The binder covered a surface of mRNA interferase where helices, strands and the loops between them present a mixture of hydrophobic and polar side chains. All structures and effects described here were predicted by modeling, and none was checked by experiment.

Target sequence: MTVHRGDIYYADLSPVVGSEQGGLRPVLIVQNDIGNRHSPTVIAAAITSRQDKARLPTHITVGTGCGLSRDSVVLLEQIRTLDKRRLREKMGQLDKGAMSAVDSALSVSFGLN

Starting binder, a three-helix minibinder of 65 residues: GDEELYLEAIEIYKQGKLTNDEYQKIPLLFILVISLAKQNPKNSRKHQRKFRKVFRELKAKAALQ

This is the structural model for those sequences.
């Protein structure tokens, strides 16, 4: 499996035990492509279609043109290291303009501004 | 350069010589070195120094096994 920075995947965020929540969630791949090629893990940001929360400077709105079925928000404060085996279907990818906004939001999330 | 260090850290991790918590700083810091430094080039050297310091510490830890 070859993933690239900017890809959007469904990811299986947990194997469940008993009543634990599982299921497929969209994520944005934010790891650099060297790591994507060579590491067994990726770094990904959560994506939600829920927009009823207060907005953060780490939130990037994205439209449906990237493979998502609804307008959504990338949550750059919610970054996880995921084993590649958690990734399912590729849904699409963000364009370079959206990834530039993602990079700025990551800078905020890491405390760089 | 820093790509070679990153590849080395990945290999050390694959060998089971690091916990996930120990390893995961490397790809996060490399985002700063490669992806974000382009947007703020005055911080580029700062990010490189931090990445290299963490890499040296990680390698030293792995050698104690």
């Amino acid at each position: 499996m070859t993933v690239h920075r900017g890809d959007i995947y469904y990811a299986d965020l947990s194997p469940v035990v008993g009543s634990e929540q599982g299921g497929l969630r969209p994520v944005l791949i934010v790891q650099n492509d060297i790591g994507n090629r060579h590491s067994p893990t990726v770094i990904a940001a959560a994506i939600t279609s829920r927009q009823d929360k207060a907005r953060l400077p780490t939130h990037i709105t994205v439209g449906t043109g990237c493979g998502l079925s609804r307008d959504s928000v990338v949550l750059l404060e919610q970054i996880r290291t995921l084993d590649k085996r958690r990734l399912r279907e590729k849904m699409g990818q963000l364009d370079k303009g959206a990834m530039s906004a993602v990079d700025s939001a990551l800078s905020v999330s890491f405390g760089l501004n | 350069g820093d790509e070679e260090l990153y590849l080395e850290a990945i290999e050390i991790y694959k060998q089971g010589k690091l916990t996930n918590d120990e390893y995961q700083k490397i790809p996060l810091l490399f985002i700063l070195v490669i992806s974000l430094a382009k947007q703020n080039p005055k911080n580029s050297r700062k990010h490189q120094r931090k990445f290299r310091k963490v890499f040296r510490e990680l390698k030293a830890k792995a050698a104690l096994q």

Each mutant carried a substitution in the binder and was compared with the template, the best design up to that point.

## Mutant 1: Y23F

Carrying Y23F, the binder was predicted to attach less firmly. Tyr23, in binder helix 2, had hydrogen-bonded to target Ser39, and the mutant could not be placed reliably. Phenylalanine keeps the ring but lacks the hydroxyl, which suggests that this bond mattered.

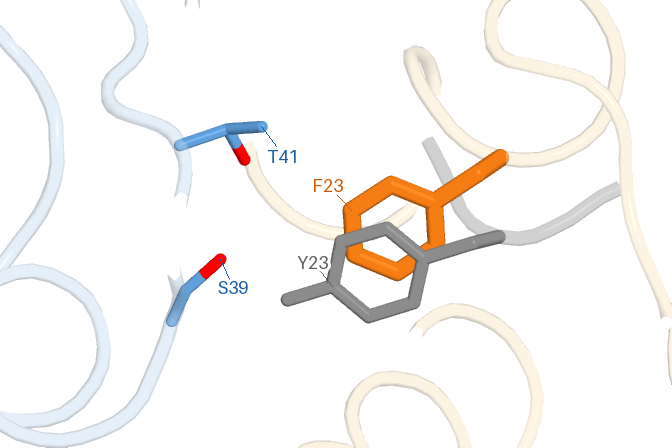
Y23F is shown near target Ser39 and Thr41, with the old side chain gray, the new one orange and target residues blue. Each close-up shows one of several predicted models, with close polar atoms joined by dashes; the text goes by what most predictions agree on, which may be fewer bonds.

## Mutant 2: N20E

N20E produced weaker predicted binding. Asn20, in binder helix 2, had only grazed target Thr81, and the mutant's position was uncertain. So marginal a contact does not explain the loss.

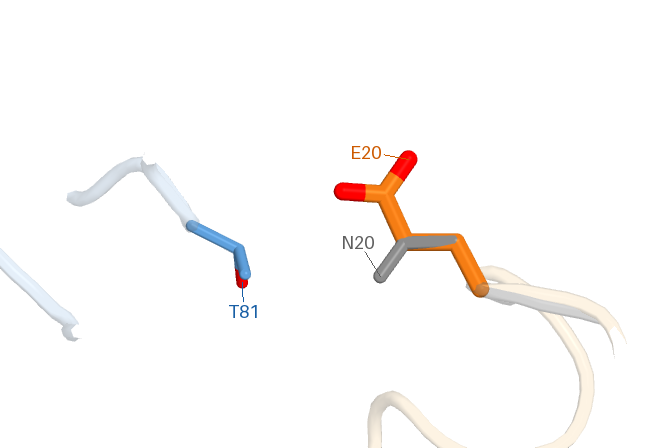
N20E is overlaid on the template's pose beside target Thr81.

## Mutant 3: Q39M

Modeling suggested that Q39M loosened binding. Gln39, in binder helix 2, had rested against target Asp103, and no dependable complex emerged with methionine. A nonpolar side chain is probably a poor neighbor for that carboxylate.

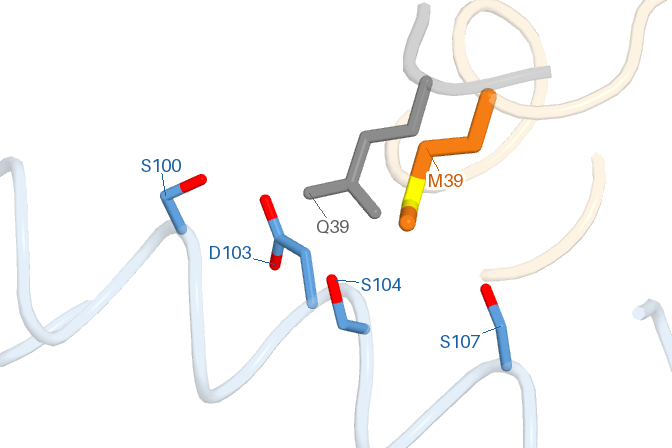
Q39M is shown with target Ser100, Asp103, Ser104 and Ser107.

## Mutant 4: Y6N

With Y6N, the binder was expected to hold far less firmly. Tyr6, in binder helix 1, had hydrogen-bonded to target Asn32 and lain across Asn32, Ile34 and Gly35. The mutant had no clear placement, plausibly because asparagine is too small to cover this patch.

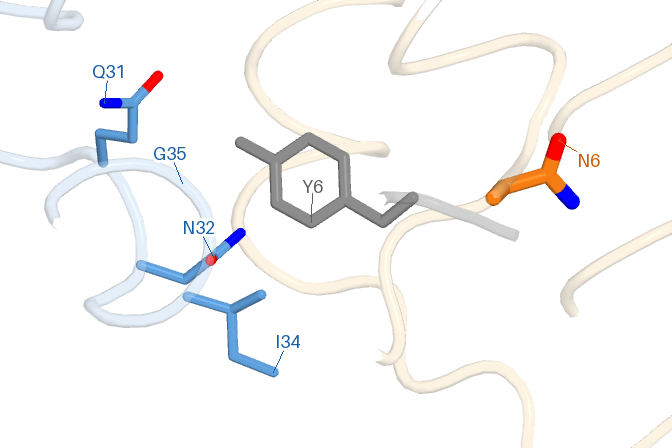
Y6N is shown with target Gln31, Asn32, Ile34 and Gly35.

## Mutant 5: Y23H

The computed result of Y23H was much weaker binding. No reliable arrangement replaced the one in which binder Tyr23 bonded to target Ser39. Histidine can form hydrogen bonds, but its smaller, more polar ring may supply neither tyrosine's reach nor the bulk that phenylalanine retained.

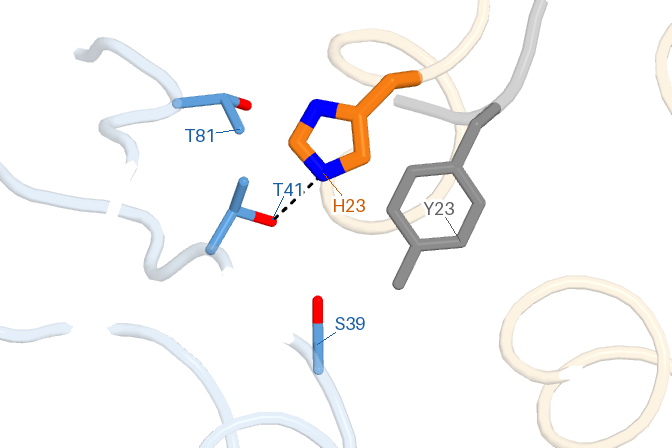
Y23H is shown with target Ser39, Thr41 and Thr81.

## Mutant 6: I31T

The modeled complex indicated that I31T greatly tightened binding. Ile31, in binder helix 2, had pressed against target Val30 and Gln31. Threonine instead met target Arg5 and Asn32, hydrogen-bonding to the latter's backbone and side chain. Its hydroxyl probably satisfied polar groups that isoleucine could not.

Elsewhere, binder Leu29 and Leu32 gained contacts with target Leu112 and Leu106, respectively, and binder Gln39 bonded to target Ser100. Binder Lys14 lost its bond to the backbone of target His38. This mutant became the template.

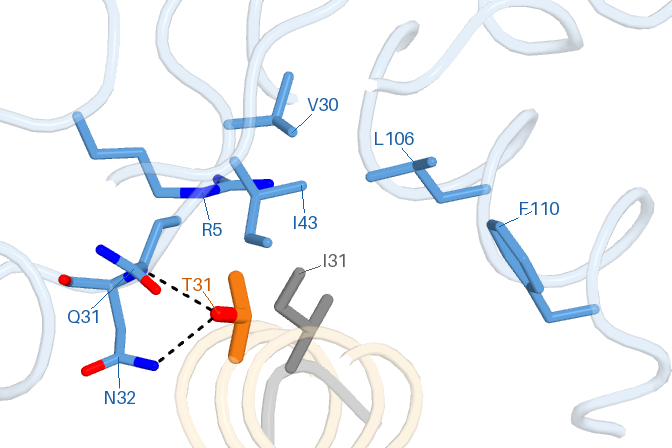
I31T is shown among target residues including Arg5, Val30, Gln31 and Asn32.

## Mutant 7: Q39L

Bearing Q39L, the binder was predicted to attach far less firmly than the new template. The hydrogen bond from binder Gln39 to target Ser100 gave way to leucine lying against target Asp103, and other contacts shifted across the interface. As with methionine, a hydrophobic group beside an acid was the likely problem.

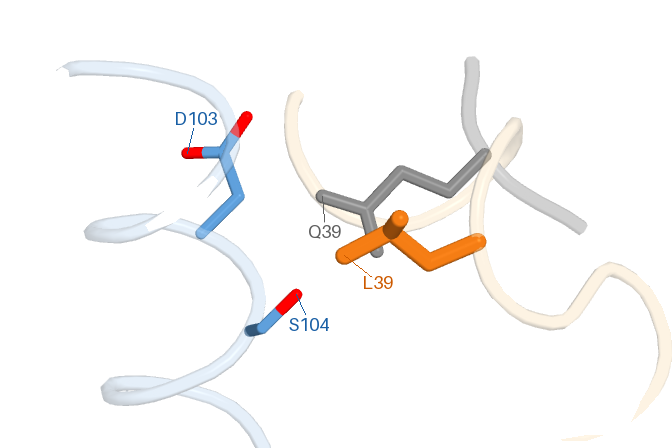
Q39L is shown near target Asp103 and Ser104, with the template overlaid on the mutant's pose.

## Mutant 8: L32R

L32R gave much weaker computed binding. Leu32, in binder helix 2, had nestled against target Asp103, Leu106 and Leu112, whereas the mutant found no convincing fit. Burying a long, charged side chain among leucines presumably cost more than pairing with the aspartate could repay.

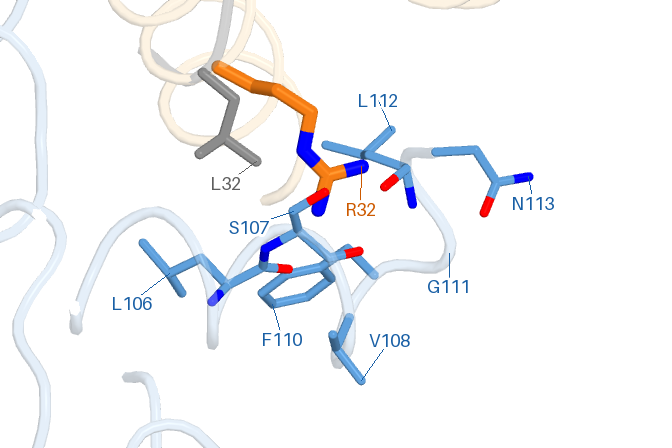
L32R is overlaid on the template's pose among target residues including Leu106, Phe110 and Leu112.

## Mutant 9: K14F

According to the model, K14F loosened binding substantially. Lys14, in binder helix 1, had leaned on target Pro40, and the mutant's placement was unresolved. A rigid aromatic ring may fit poorly where a flexible chain lay against this loop.

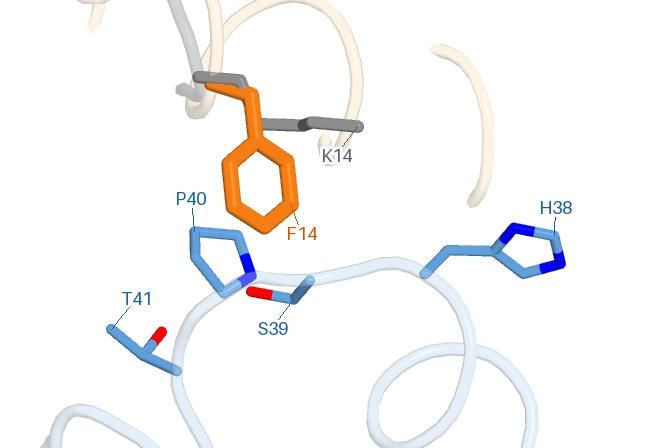
K14F is overlaid on the template's pose near target His38, Ser39, Pro40 and Thr41.

## Mutant 10: Q39H

With Q39H, the binder was expected to attach about as firmly as the template, which was retained. Binder Gln39 had bonded to target Ser100, while histidine made no persistent contact. That bond therefore seemed dispensable, and leucine's penalty more likely reflected its nonpolar character.

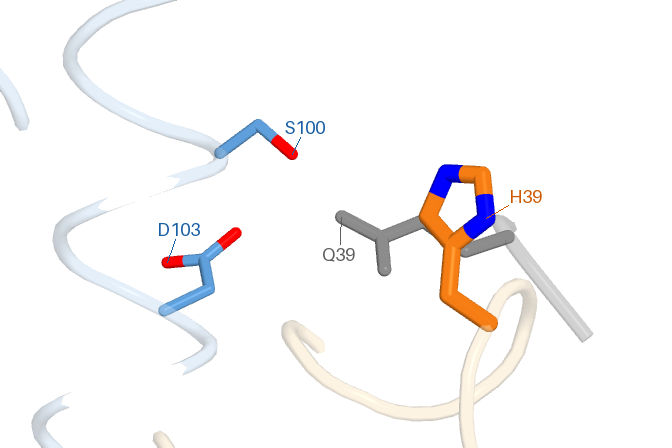
Q39H is shown with target Ser100 and Asp103.

## Mutant 11: Q39K

Q39K produced tighter predicted binding. Lysine preserved glutamine's hydrogen bond to target Ser100, although binder Leu7 lost contact with target Ile34, and binder Leu29 and Leu32 with target Leu112. The gain plausibly came from placing a positive charge near target Asp103. Q39K joined I31T in the template.

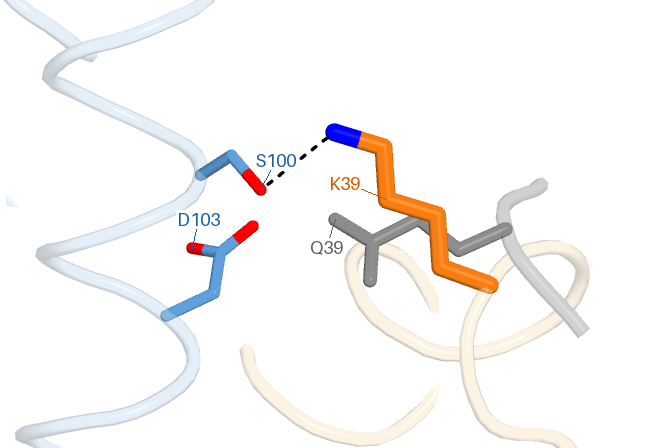
Q39K is shown with target Ser100 and Asp103.

## Mutant 12: Q24A

The modeled complex suggested that Q24A loosened binding. Gln24, in binder helix 2, had hydrogen-bonded to Thr81 on a target strand. Alanine only brushed target Ile43 and Thr81, so the lost reach and polar contact probably mattered in this template.

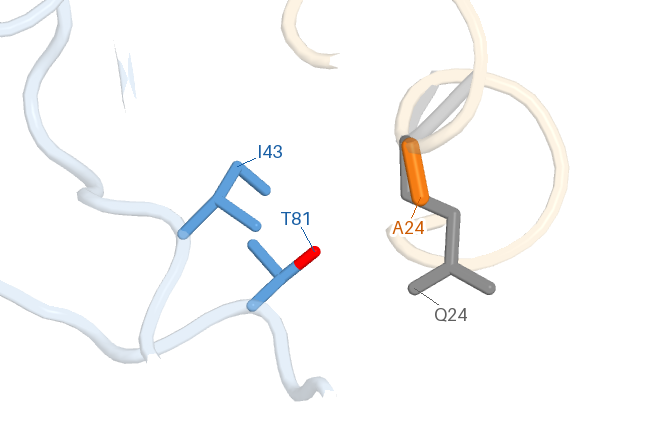
Q24A is shown with target Ile43 and Thr81.

## Mutant 13: Y6D

Carrying Y6D, the binder was predicted to hold far less firmly. Binder Tyr6 had still covered target Asn32, Ile34 and Gly35 and bonded to Asn32, but aspartate yielded no trustworthy complex. Together with Y6N, this implied that short polar side chains, charged or not, cannot replace the tyrosine.

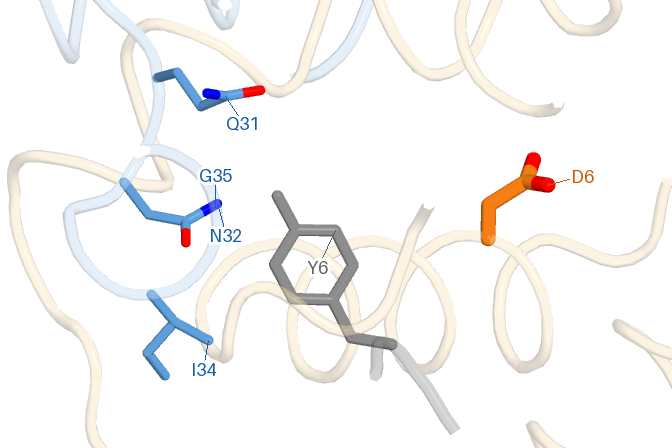
Y6D is overlaid on the template's pose near target Gln31, Asn32, Ile34 and Gly35.

## Mutant 14: P27S

The computed effect of P27S was tighter binding. Pro27, in binder helix 2, had touched target Gln31 and Ile43 and bonded through its backbone to target Asn32. Serine instead hydrogen-bonded to target Gln31, which also gained a bond and packing from binder Tyr23, while binder Leu7 regained target Ile34. A small hydroxyl side chain again appeared to suit this polar loop. P27S was carried forward.

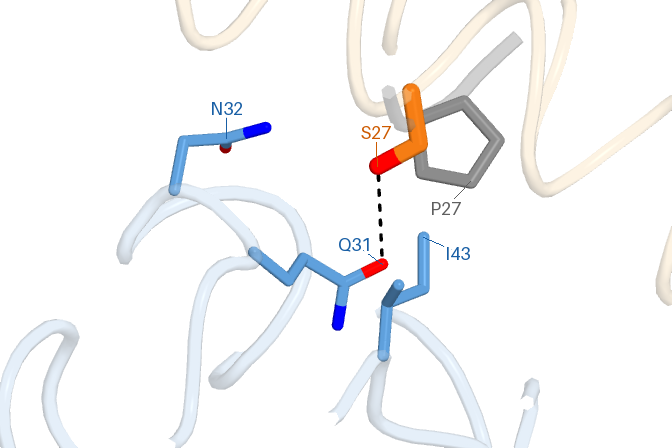
P27S is shown with target Gln31, Asn32 and Ile43.

## Mutant 15: K14L

Modeling indicated that K14L left binding about the same, and it was not adopted. Leucine kept lysine's contact with target Pro40 but not its bond to the backbone of target His38. Neighboring contacts also lapsed, including the bond from binder Tyr23 to target Ser39. An aliphatic chain apparently sufficed where phenylalanine had not.

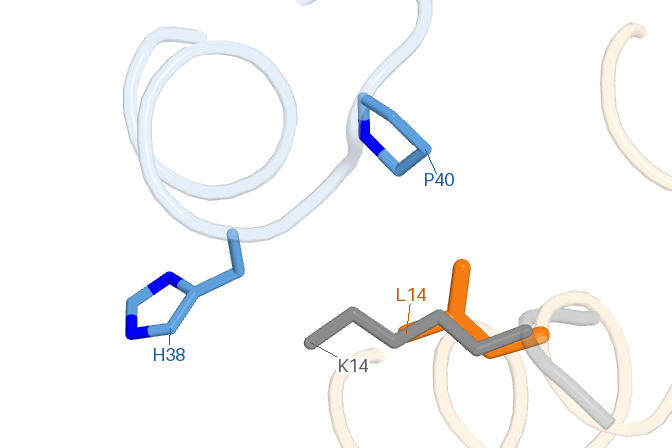
K14L is shown with target His38 and Pro40.

## Mutant 16: Q24A

With Q24A added to the template containing Ser27, the binder was expected to attach with roughly equal firmness. Binder Gln24 had contacted target Ile43 and Ile79 and bonded to the backbone and side chain of Thr81, whereas alanine retained only Ile43. Bonds to target Gln31, including a new one from binder Tyr6, may have offset a loss that had been costly earlier. The template kept Gln24.

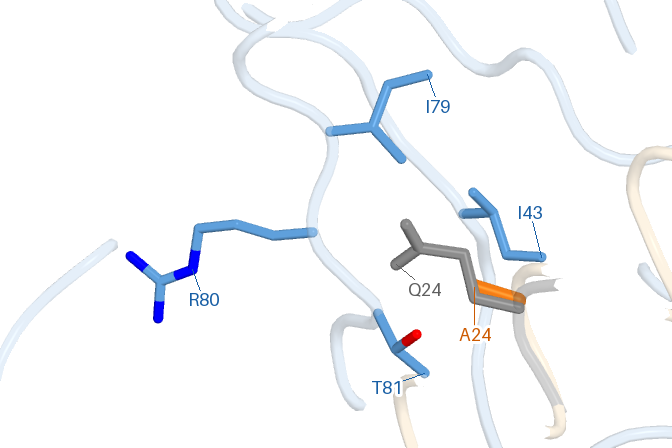
Q24A is shown with target Ile43, Ile79, Arg80 and Thr81.

## Mutant 17: S35T

S35T produced essentially unaltered predicted binding and was not kept. Ser35, in binder helix 2, had hydrogen-bonded to target Asp103, while threonine scarcely reached target Arg5 and Asp103. Binder helix 3 also shed some contacts with target Ser107 and Leu112. These interactions seemed to contribute little.

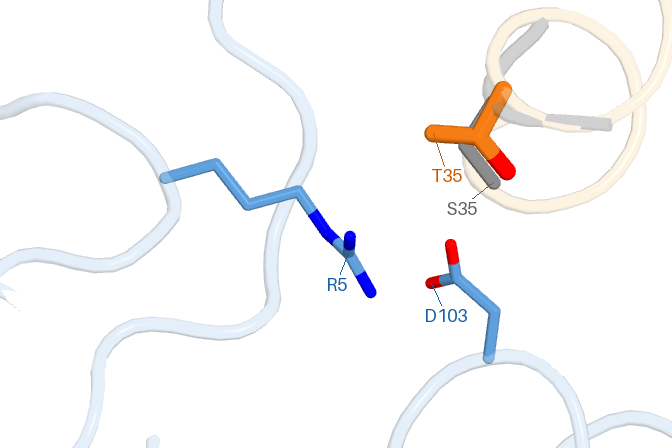
S35T is shown with target Arg5 and Asp103.

## Final design and target preferences

The best design carried P27S/I31T/Q39K. It was predicted to bind far more tightly than the starting binder, and its interface was modeled with confidence.

Final sequence: GDEELYLEAIEIYKQGKLTNDEYQKISLLFTLVISLAKKNPKNSRKHQRKFRKVFRELKAKAALQ

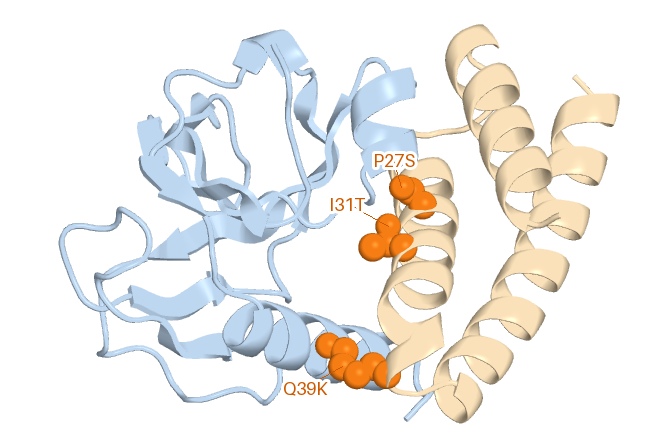
The final complex is shown with the target pale blue, the binder pale orange and the side chains changed by P27S/I31T/Q39K as orange spheres.

The predictions favored small hydroxyl side chains at binder positions 27 and 31, bonding to target Gln31 and Asn32. They favored tyrosine at binder position 6, over target Asn32, Ile34 and Gly35, and at position 23, beside target Gln31 and Ser39. Binder position 32 was better served by leucine than arginine against target Leu106 and Phe110. Position 39 preferred a polar residue, especially lysine, which formed a salt bridge with target Asp103 in the final model.

The predictions disfavored replacing either tyrosine, and argued against a hydrophobic residue at binder position 39, glutamate at 20 and phenylalanine at 14. They tolerated leucine at 14 and threonine at 35, but accepted alanine at 24 only once binder Ser27 was present.